Interviewer: What chemical problem does this site pose?

Designer: The target, a bacterial SMI1/KNR4 family protein, sets acidic loops beside hydrophobic strands and helices. An antibody must cover the greasy surface without leaving carboxylates unpartnered. All structures and binding outcomes here are computed, not measured.

Interviewer: The target sequence is: MLGGFNPIKYGDLPIEKLYCDLVESFGELRNMVPFAYDDGGDSFLLSLKSDDSLGKVFIFLMDDKEIELVSDLFSEFIKELFS

The starting Fv, numbered sequentially along each chain, is: VH: QVQLPESGPRLVKPSETLSLTCSVSGESIRRRFVRYTWIRQHPGKGLEWIGNIRNDGKTKYSPSLKTRLTISIDTSKNQFYLRLNSATAADTAVYYCARSVPFIVLPPFPLPKSVVWGQGTTVTVSS VL: DIVMTQSPLSLPVTPGEPASISCRSSQSLVNIFGANMLDWYLQKPGQSPQLLIYLASIRASGVPDRFSGSGSGTYFTLKISRVEAEDVGVYYCMQALQSPKTFGQGTKVEIK

What do VH p.Ile104Phe, p.Pro107Phe and p.Leu111Val do in CDR-H3?

Designer: They are predicted to leave binding about the same, so the parent sequence, our best so far, stays. The pose shifts. VH Phe104 adds target Phe35 and Ile78, but VH Val111 loses target Leu81, and VH Phe107 finds no steady partner. Gains and losses may cancel.

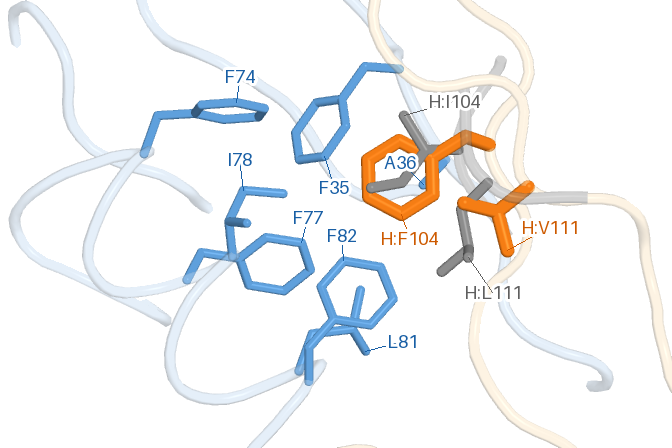
VH p.Ile104Phe and p.Leu111Val near target Phe35, Ile78, Leu81 and Phe82, with old side chains gray, new ones orange and target residues blue. The close-ups each come from a single predicted structure, whose polar contacts are dashed; only those that persist from model to model count as bonds in the text.

Interviewer: And VH p.Phe103Trp, in the same loop?

Designer: Predicted binding is essentially unchanged, and the edit is dropped. Both residues pack against target Tyr37 and share a backbone hydrogen bond with it. The larger ring also reaches target Asp38 and Asp39, to no evident benefit.

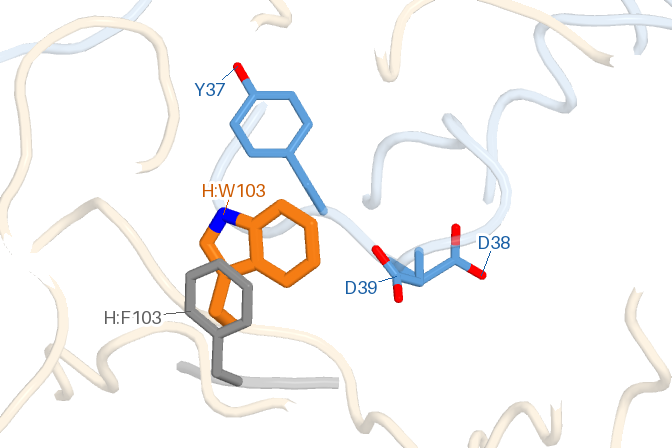
VH p.Phe103Trp beside target Tyr37, Asp38 and Asp39.

Interviewer: What about VL p.Met37Phe in CDR-L1?

Designer: It makes no appreciable predicted difference and is set aside. Methionine has no steady contact, while phenylalanine meets target Tyr37, which alone seems insufficient.

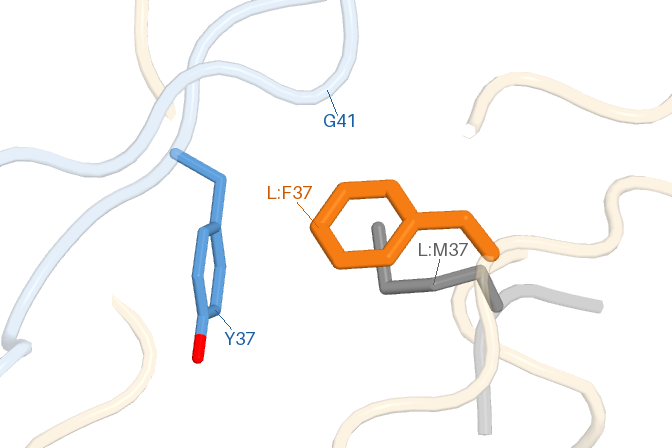
VL p.Met37Phe near target Tyr37 and Gly41.

Interviewer: How does VH p.Ile104Trp fare?

Designer: Predicted binding holds level, so isoleucine stays. Beyond target Ala36 and Leu81, tryptophan covers Phe35, Phe74, Phe77 and Ile78. But VH Phe109 loses target Phe74, so one ring may simply replace another.

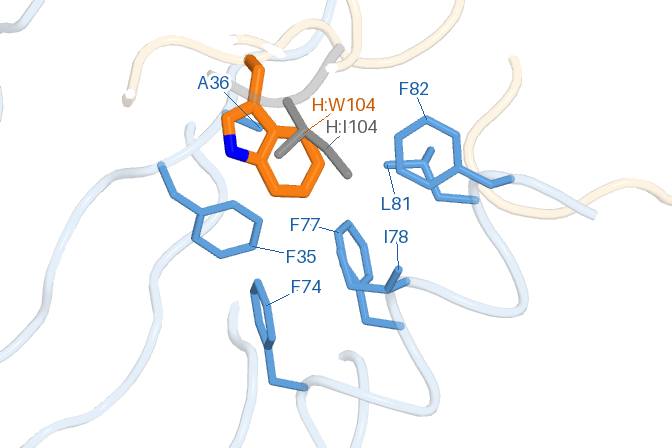
VH p.Ile104Trp among target Phe35, Phe74, Phe77, Ile78 and Leu81.

Interviewer: What of VH p.Phe33Trp in CDR-H1, VH p.Pro102Met in CDR-H3 and VL p.Leu97Arg in CDR-L3?

Designer: The combination is predicted to impair binding and is discarded. VH Trp33 gains target Ile59 but loses Phe77 and Leu81. VH Met102 gains target Ala36 and Phe77 while leaving Asp38, and VL Arg97 has no steady partner. Larger residues may disturb a snug hydrophobic fit, though no edit is isolated.

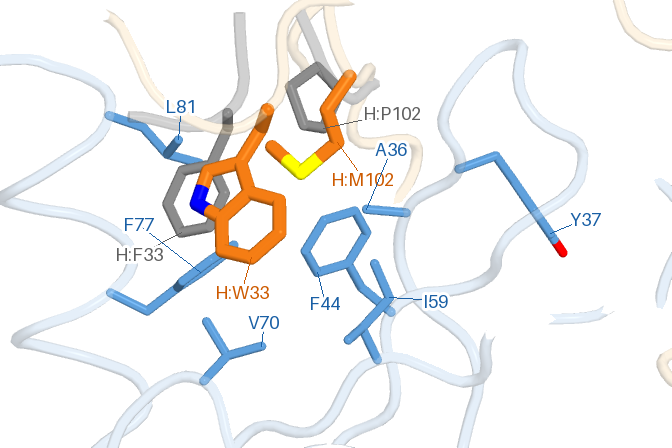
VH p.Phe33Trp and p.Pro102Met around target Phe44, Val70, Phe77 and Leu81.

Interviewer: And VH p.Val105Pro in CDR-H3?

Designer: This is predicted to improve binding, and the variant becomes the parent sequence. Proline, which has no amide hydrogen, keeps target Tyr37 but loses valine's packing and backbone hydrogen bond with target Phe35. VH Leu106 leaves that residue too. The contacts don't explain the gain; perhaps proline stiffens the loop in a useful shape.

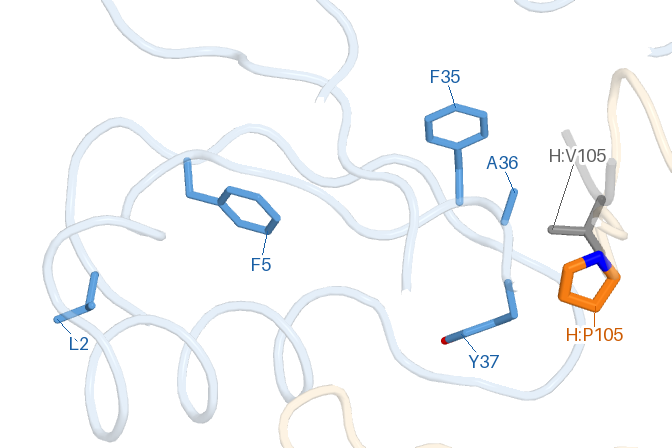
VH p.Val105Pro beside target Phe35, Ala36 and Tyr37.

Interviewer: What happens with VH p.Arg35Ser in CDR-H1, plus p.Pro110Val, p.Leu111Pro and p.Lys113Asp in CDR-H3?

Designer: They are predicted to impair binding severely, and none is kept. Salt bridges vanish from VH Arg35 to target Asp38 and Asp42, and from VH Lys113 to target Asp39. VH Pro111 loses target Leu81 and Phe82, and the pose shifts. Removing positive charge beside an acidic loop is a likely cause, but lost packing could contribute.

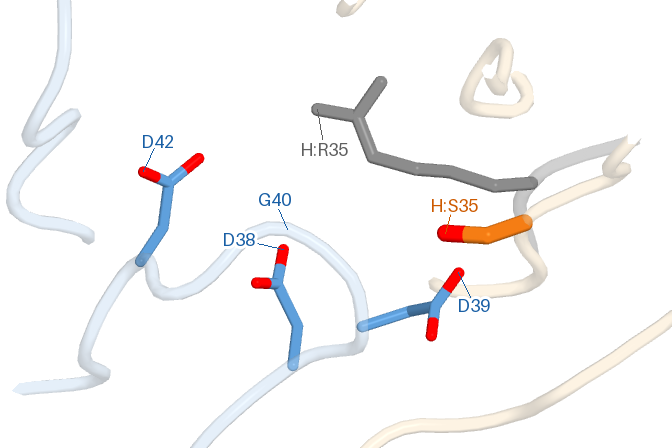
VH p.Arg35Ser facing target Asp38, Asp39, Gly40 and Asp42.

Interviewer: What about VH p.Ser100Gln, early in CDR-H3?

Designer: It is predicted to impair binding, so serine stays. Glutamine still touches target Asp39 but loses serine's hydrogen bond. Although VH Asn52 supplies another, the VH Lys113 salt bridge disappears. The longer side chain may disrupt the arrangement around this carboxylate.

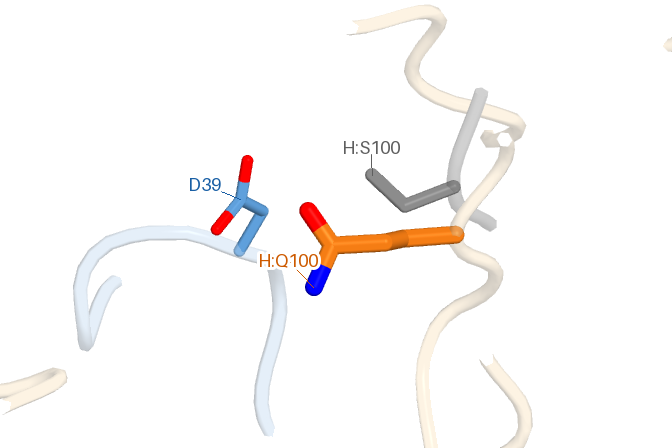
VH p.Ser100Gln beside target Asp39.

Interviewer: And VH p.Leu106Phe, further along that loop?

Designer: Predicted binding hardly moves, and the parent sequence stands. Neither side chain steadily touches the target.

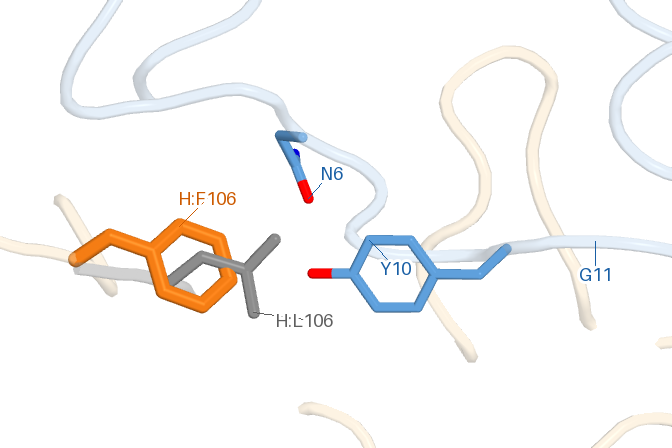
VH p.Leu106Phe with target Asn6, Tyr10 and Gly11.

Interviewer: What do VH p.Lys58Arg in CDR-H2 and VL p.Asn31His, p.Phe33Leu and p.Ala35Thr in CDR-L1 do?

Designer: They are predicted to leave binding much as it is, and are dropped. VH Arg58 switches the salt bridge from target Asp64 to Glu68. VL His31 hydrogen-bonds to target Gly41 and Ser43, and VL Thr35 to target Tyr37. However, VL Leu33 retains only target Pro34 from phenylalanine's broad patch, including Leu29 and Leu45. Polar gains may offset lost packing.

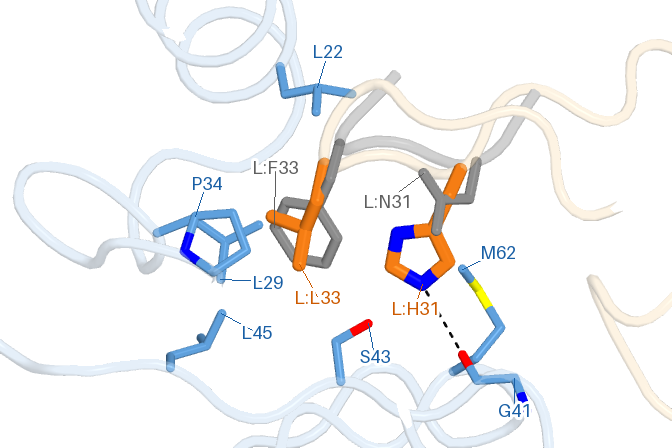
VL p.Phe33Leu and p.Asn31His near target Leu29, Pro34, Gly41, Ser43 and Leu45.

Interviewer: How about VH p.Pro107Phe, p.Phe109Gly and p.Leu111Pro?

Designer: Together they are predicted to impair binding, and the parent sequence stays. VH Gly109 gives up target Phe74, VH Pro111 loses target Leu81, and VH Phe107 makes no steady contact. Uncovering this hydrophobic helix plausibly accounts for the decline.

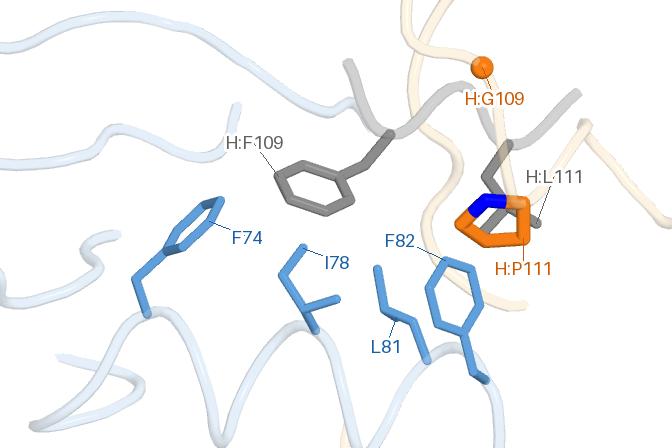
VH p.Leu111Pro and p.Phe109Gly opposite target Phe74, Ile78, Leu81 and Phe82.

Interviewer: And VH p.Pro110Thr and p.Leu111Lys with VL p.Met37Phe?

Designer: This variant is predicted to improve binding, and all its edits enter the parent sequence. VH Lys111 preserves packing on target Leu81 and Phe82, presumably through its hydrocarbon stem, while VH Thr110, like proline, only grazes target Phe82. VL Phe37 rests on target Tyr37 and Gly41. New hydrogen bonds join VL Asn31 to target Ser43 and the VL Ala96 backbone to target Gly41. The VL edit alone was neutral earlier, and credit cannot be divided.

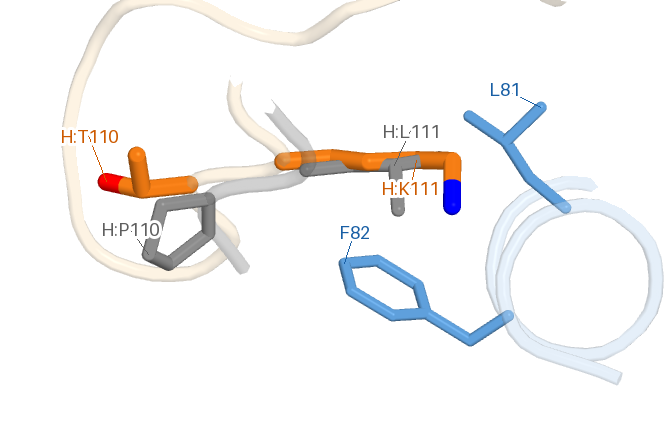
VH p.Leu111Lys and p.Pro110Thr beside target Leu81 and Phe82.

Interviewer: What about VH p.Arg32Gln, p.Lys60Asn and p.Phe103Ser, one in each heavy-chain CDR, with VL p.Leu97Thr?

Designer: The set is predicted to impair binding and is discarded. VH Gln32 loses the salt bridge to target Glu80 and the hydrogen bond to Val70. VH Asn60 trades a salt bridge with target Asp63 for a hydrogen bond. VH Ser103 keeps its backbone bond to target Tyr37 but loses the packing, while VL Thr97 stays marginal. Lost charge and lost aromatic contact are both plausible causes.

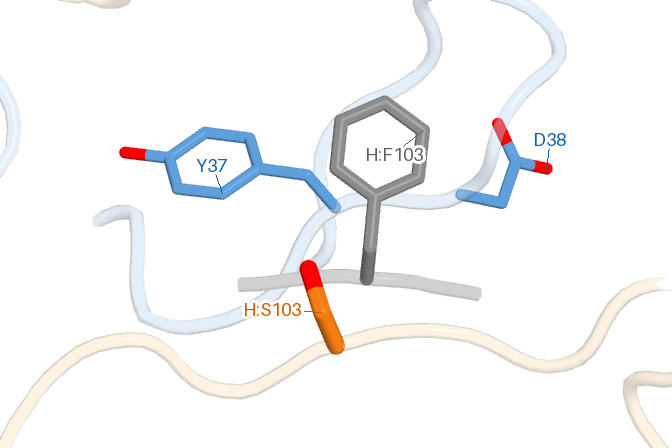
VH p.Phe103Ser beside target Tyr37 and Asp38.

Interviewer: How does VH p.Leu106Phe behave in this parent sequence?

Designer: It is predicted to leave binding about level and is not adopted. The ring reaches target Phe5, where leucine has no steady contact, but that seems to add little.

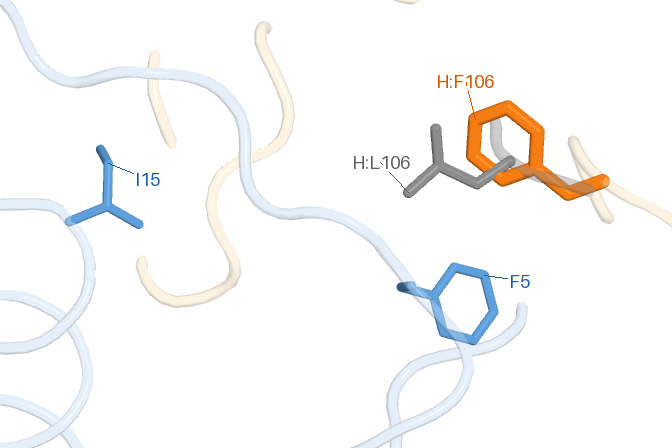
VH p.Leu106Phe near target Phe5 and Ile15.

Interviewer: And VH p.Ile104Phe and p.Lys111Pro with VL p.Asn31Asp?

Designer: They are predicted to impair binding sharply, so none is retained. VH Phe104 adds target Phe35 and Ile78, but VH Pro111 loses target Leu81, and VH Phe109 leaves target Phe74 and Ile78. VL Asp31 hydrogen-bonds to target Tyr37 instead of Ser43. Every variant with VH Pro111 so far does worse, suggesting it distorts the loop, although it never appears alone.

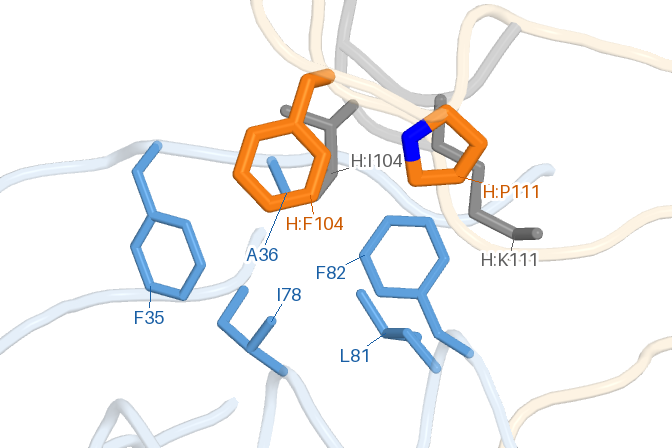
VH p.Ile104Phe and p.Lys111Pro near target Phe35, Ile78, Leu81 and Phe82.

Interviewer: What of VL p.Asn31Asp with p.Ala96Pro and p.Leu97Met in CDR-L3?

Designer: Predicted binding is about the same, and the parent sequence remains. VL Asp31 loses the bond to target Ser43, VL Pro96 preserves the backbone bond to target Gly41, and VL Met97 only brushes the target. VH Ser100 also loses its hydrogen bond to target Asp39, so neither lost bond appears indispensable.

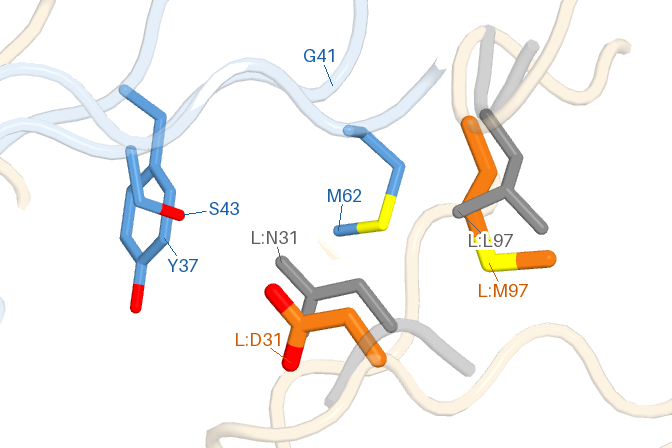
VL p.Asn31Asp and p.Leu97Met near target Tyr37, Gly41, Ser43 and Met62.

Interviewer: And VH p.Arg54Leu and p.Asp56Asn in CDR-H2, with p.Leu106Phe and p.Ser114Lys in CDR-H3?

Designer: These are predicted to improve binding and are carried forward. None of the new residues steadily touches the target, so their contacts offer no explanation. Elsewhere, VH Arg35 gains packing on target Asp39, VL Ala35 on target Tyr37, and VL Leu97 on target Met62. Altered loop shape or the added net positive charge might help.

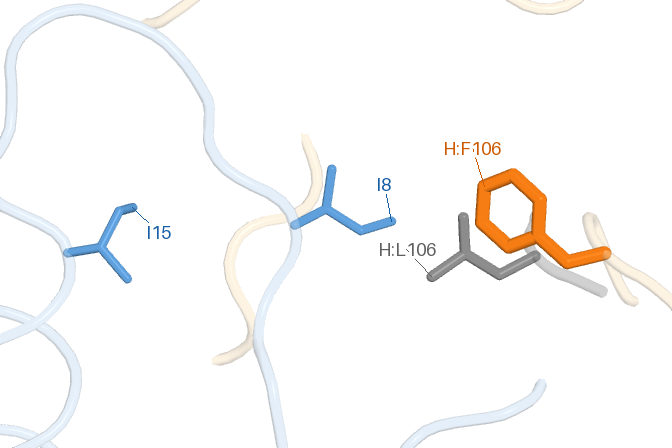
VH p.Leu106Phe with target Ile8 and Ile15.

Interviewer: Which design is best overall?

Designer: That last variant, predicted to bind far better than the start, with a confidently modelled interface. It carries VH p.Arg54Leu, p.Asp56Asn, p.Val105Pro, p.Leu106Phe, p.Pro110Thr, p.Leu111Lys and p.Ser114Lys, plus VL p.Met37Phe.

Its sequence is: VH: QVQLPESGPRLVKPSETLSLTCSVSGESIRRRFVRYTWIRQHPGKGLEWIGNILNNGKTKYSPSLKTRLTISIDTSKNQFYLRLNSATAADTAVYYCARSVPFIPFPPFTKPKKVVWGQGTTVTVSS VL: DIVMTQSPLSLPVTPGEPASISCRSSQSLVNIFGANFLDWYLQKPGQSPQLLIYLASIRASGVPDRFSGSGSGTYFTLKISRVEAEDVGVYYCMQALQSPKTFGQGTKVEIK

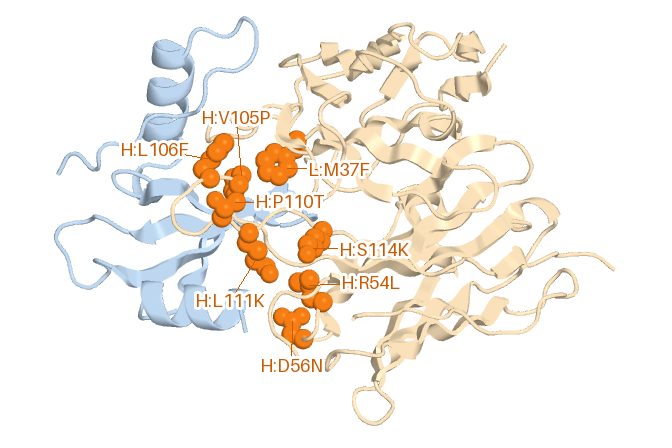
The whole final complex, with the target pale blue, the binder pale orange and side chains that differ from the start as orange spheres.

Interviewer: So what does this target want from a binder?

Designer: The predictions favor positive side chains facing its carboxylates: VH Arg35 at target Asp38 and Asp42, VH Lys113 at Asp39, VH Lys60 at Asp63 and Asp64, and VH Arg32 at Glu80. They also favor a small serine at VH 100 and proline at VH 105.

Aromatic rings cover the hydrophobic surface: VH Phe33 on target Phe44 and Phe77, VH Phe109 on Phe74 and Ile78, VL Phe33 on Leu29 and Leu45, and VH Phe103 and VL Phe37 on Tyr37. VH 111 appears to need enough reach to cover target Leu81 and Phe82, as lysine has.

Though most of the evidence comes from combined edits, the predictions argue against removing those charges, stripping the rings from VH 103 or 109, or placing proline at VH 111. Glutamine at VH 100 is unfavorable by itself, and simply enlarging VH 103, 104 or 106 brings no predicted gain.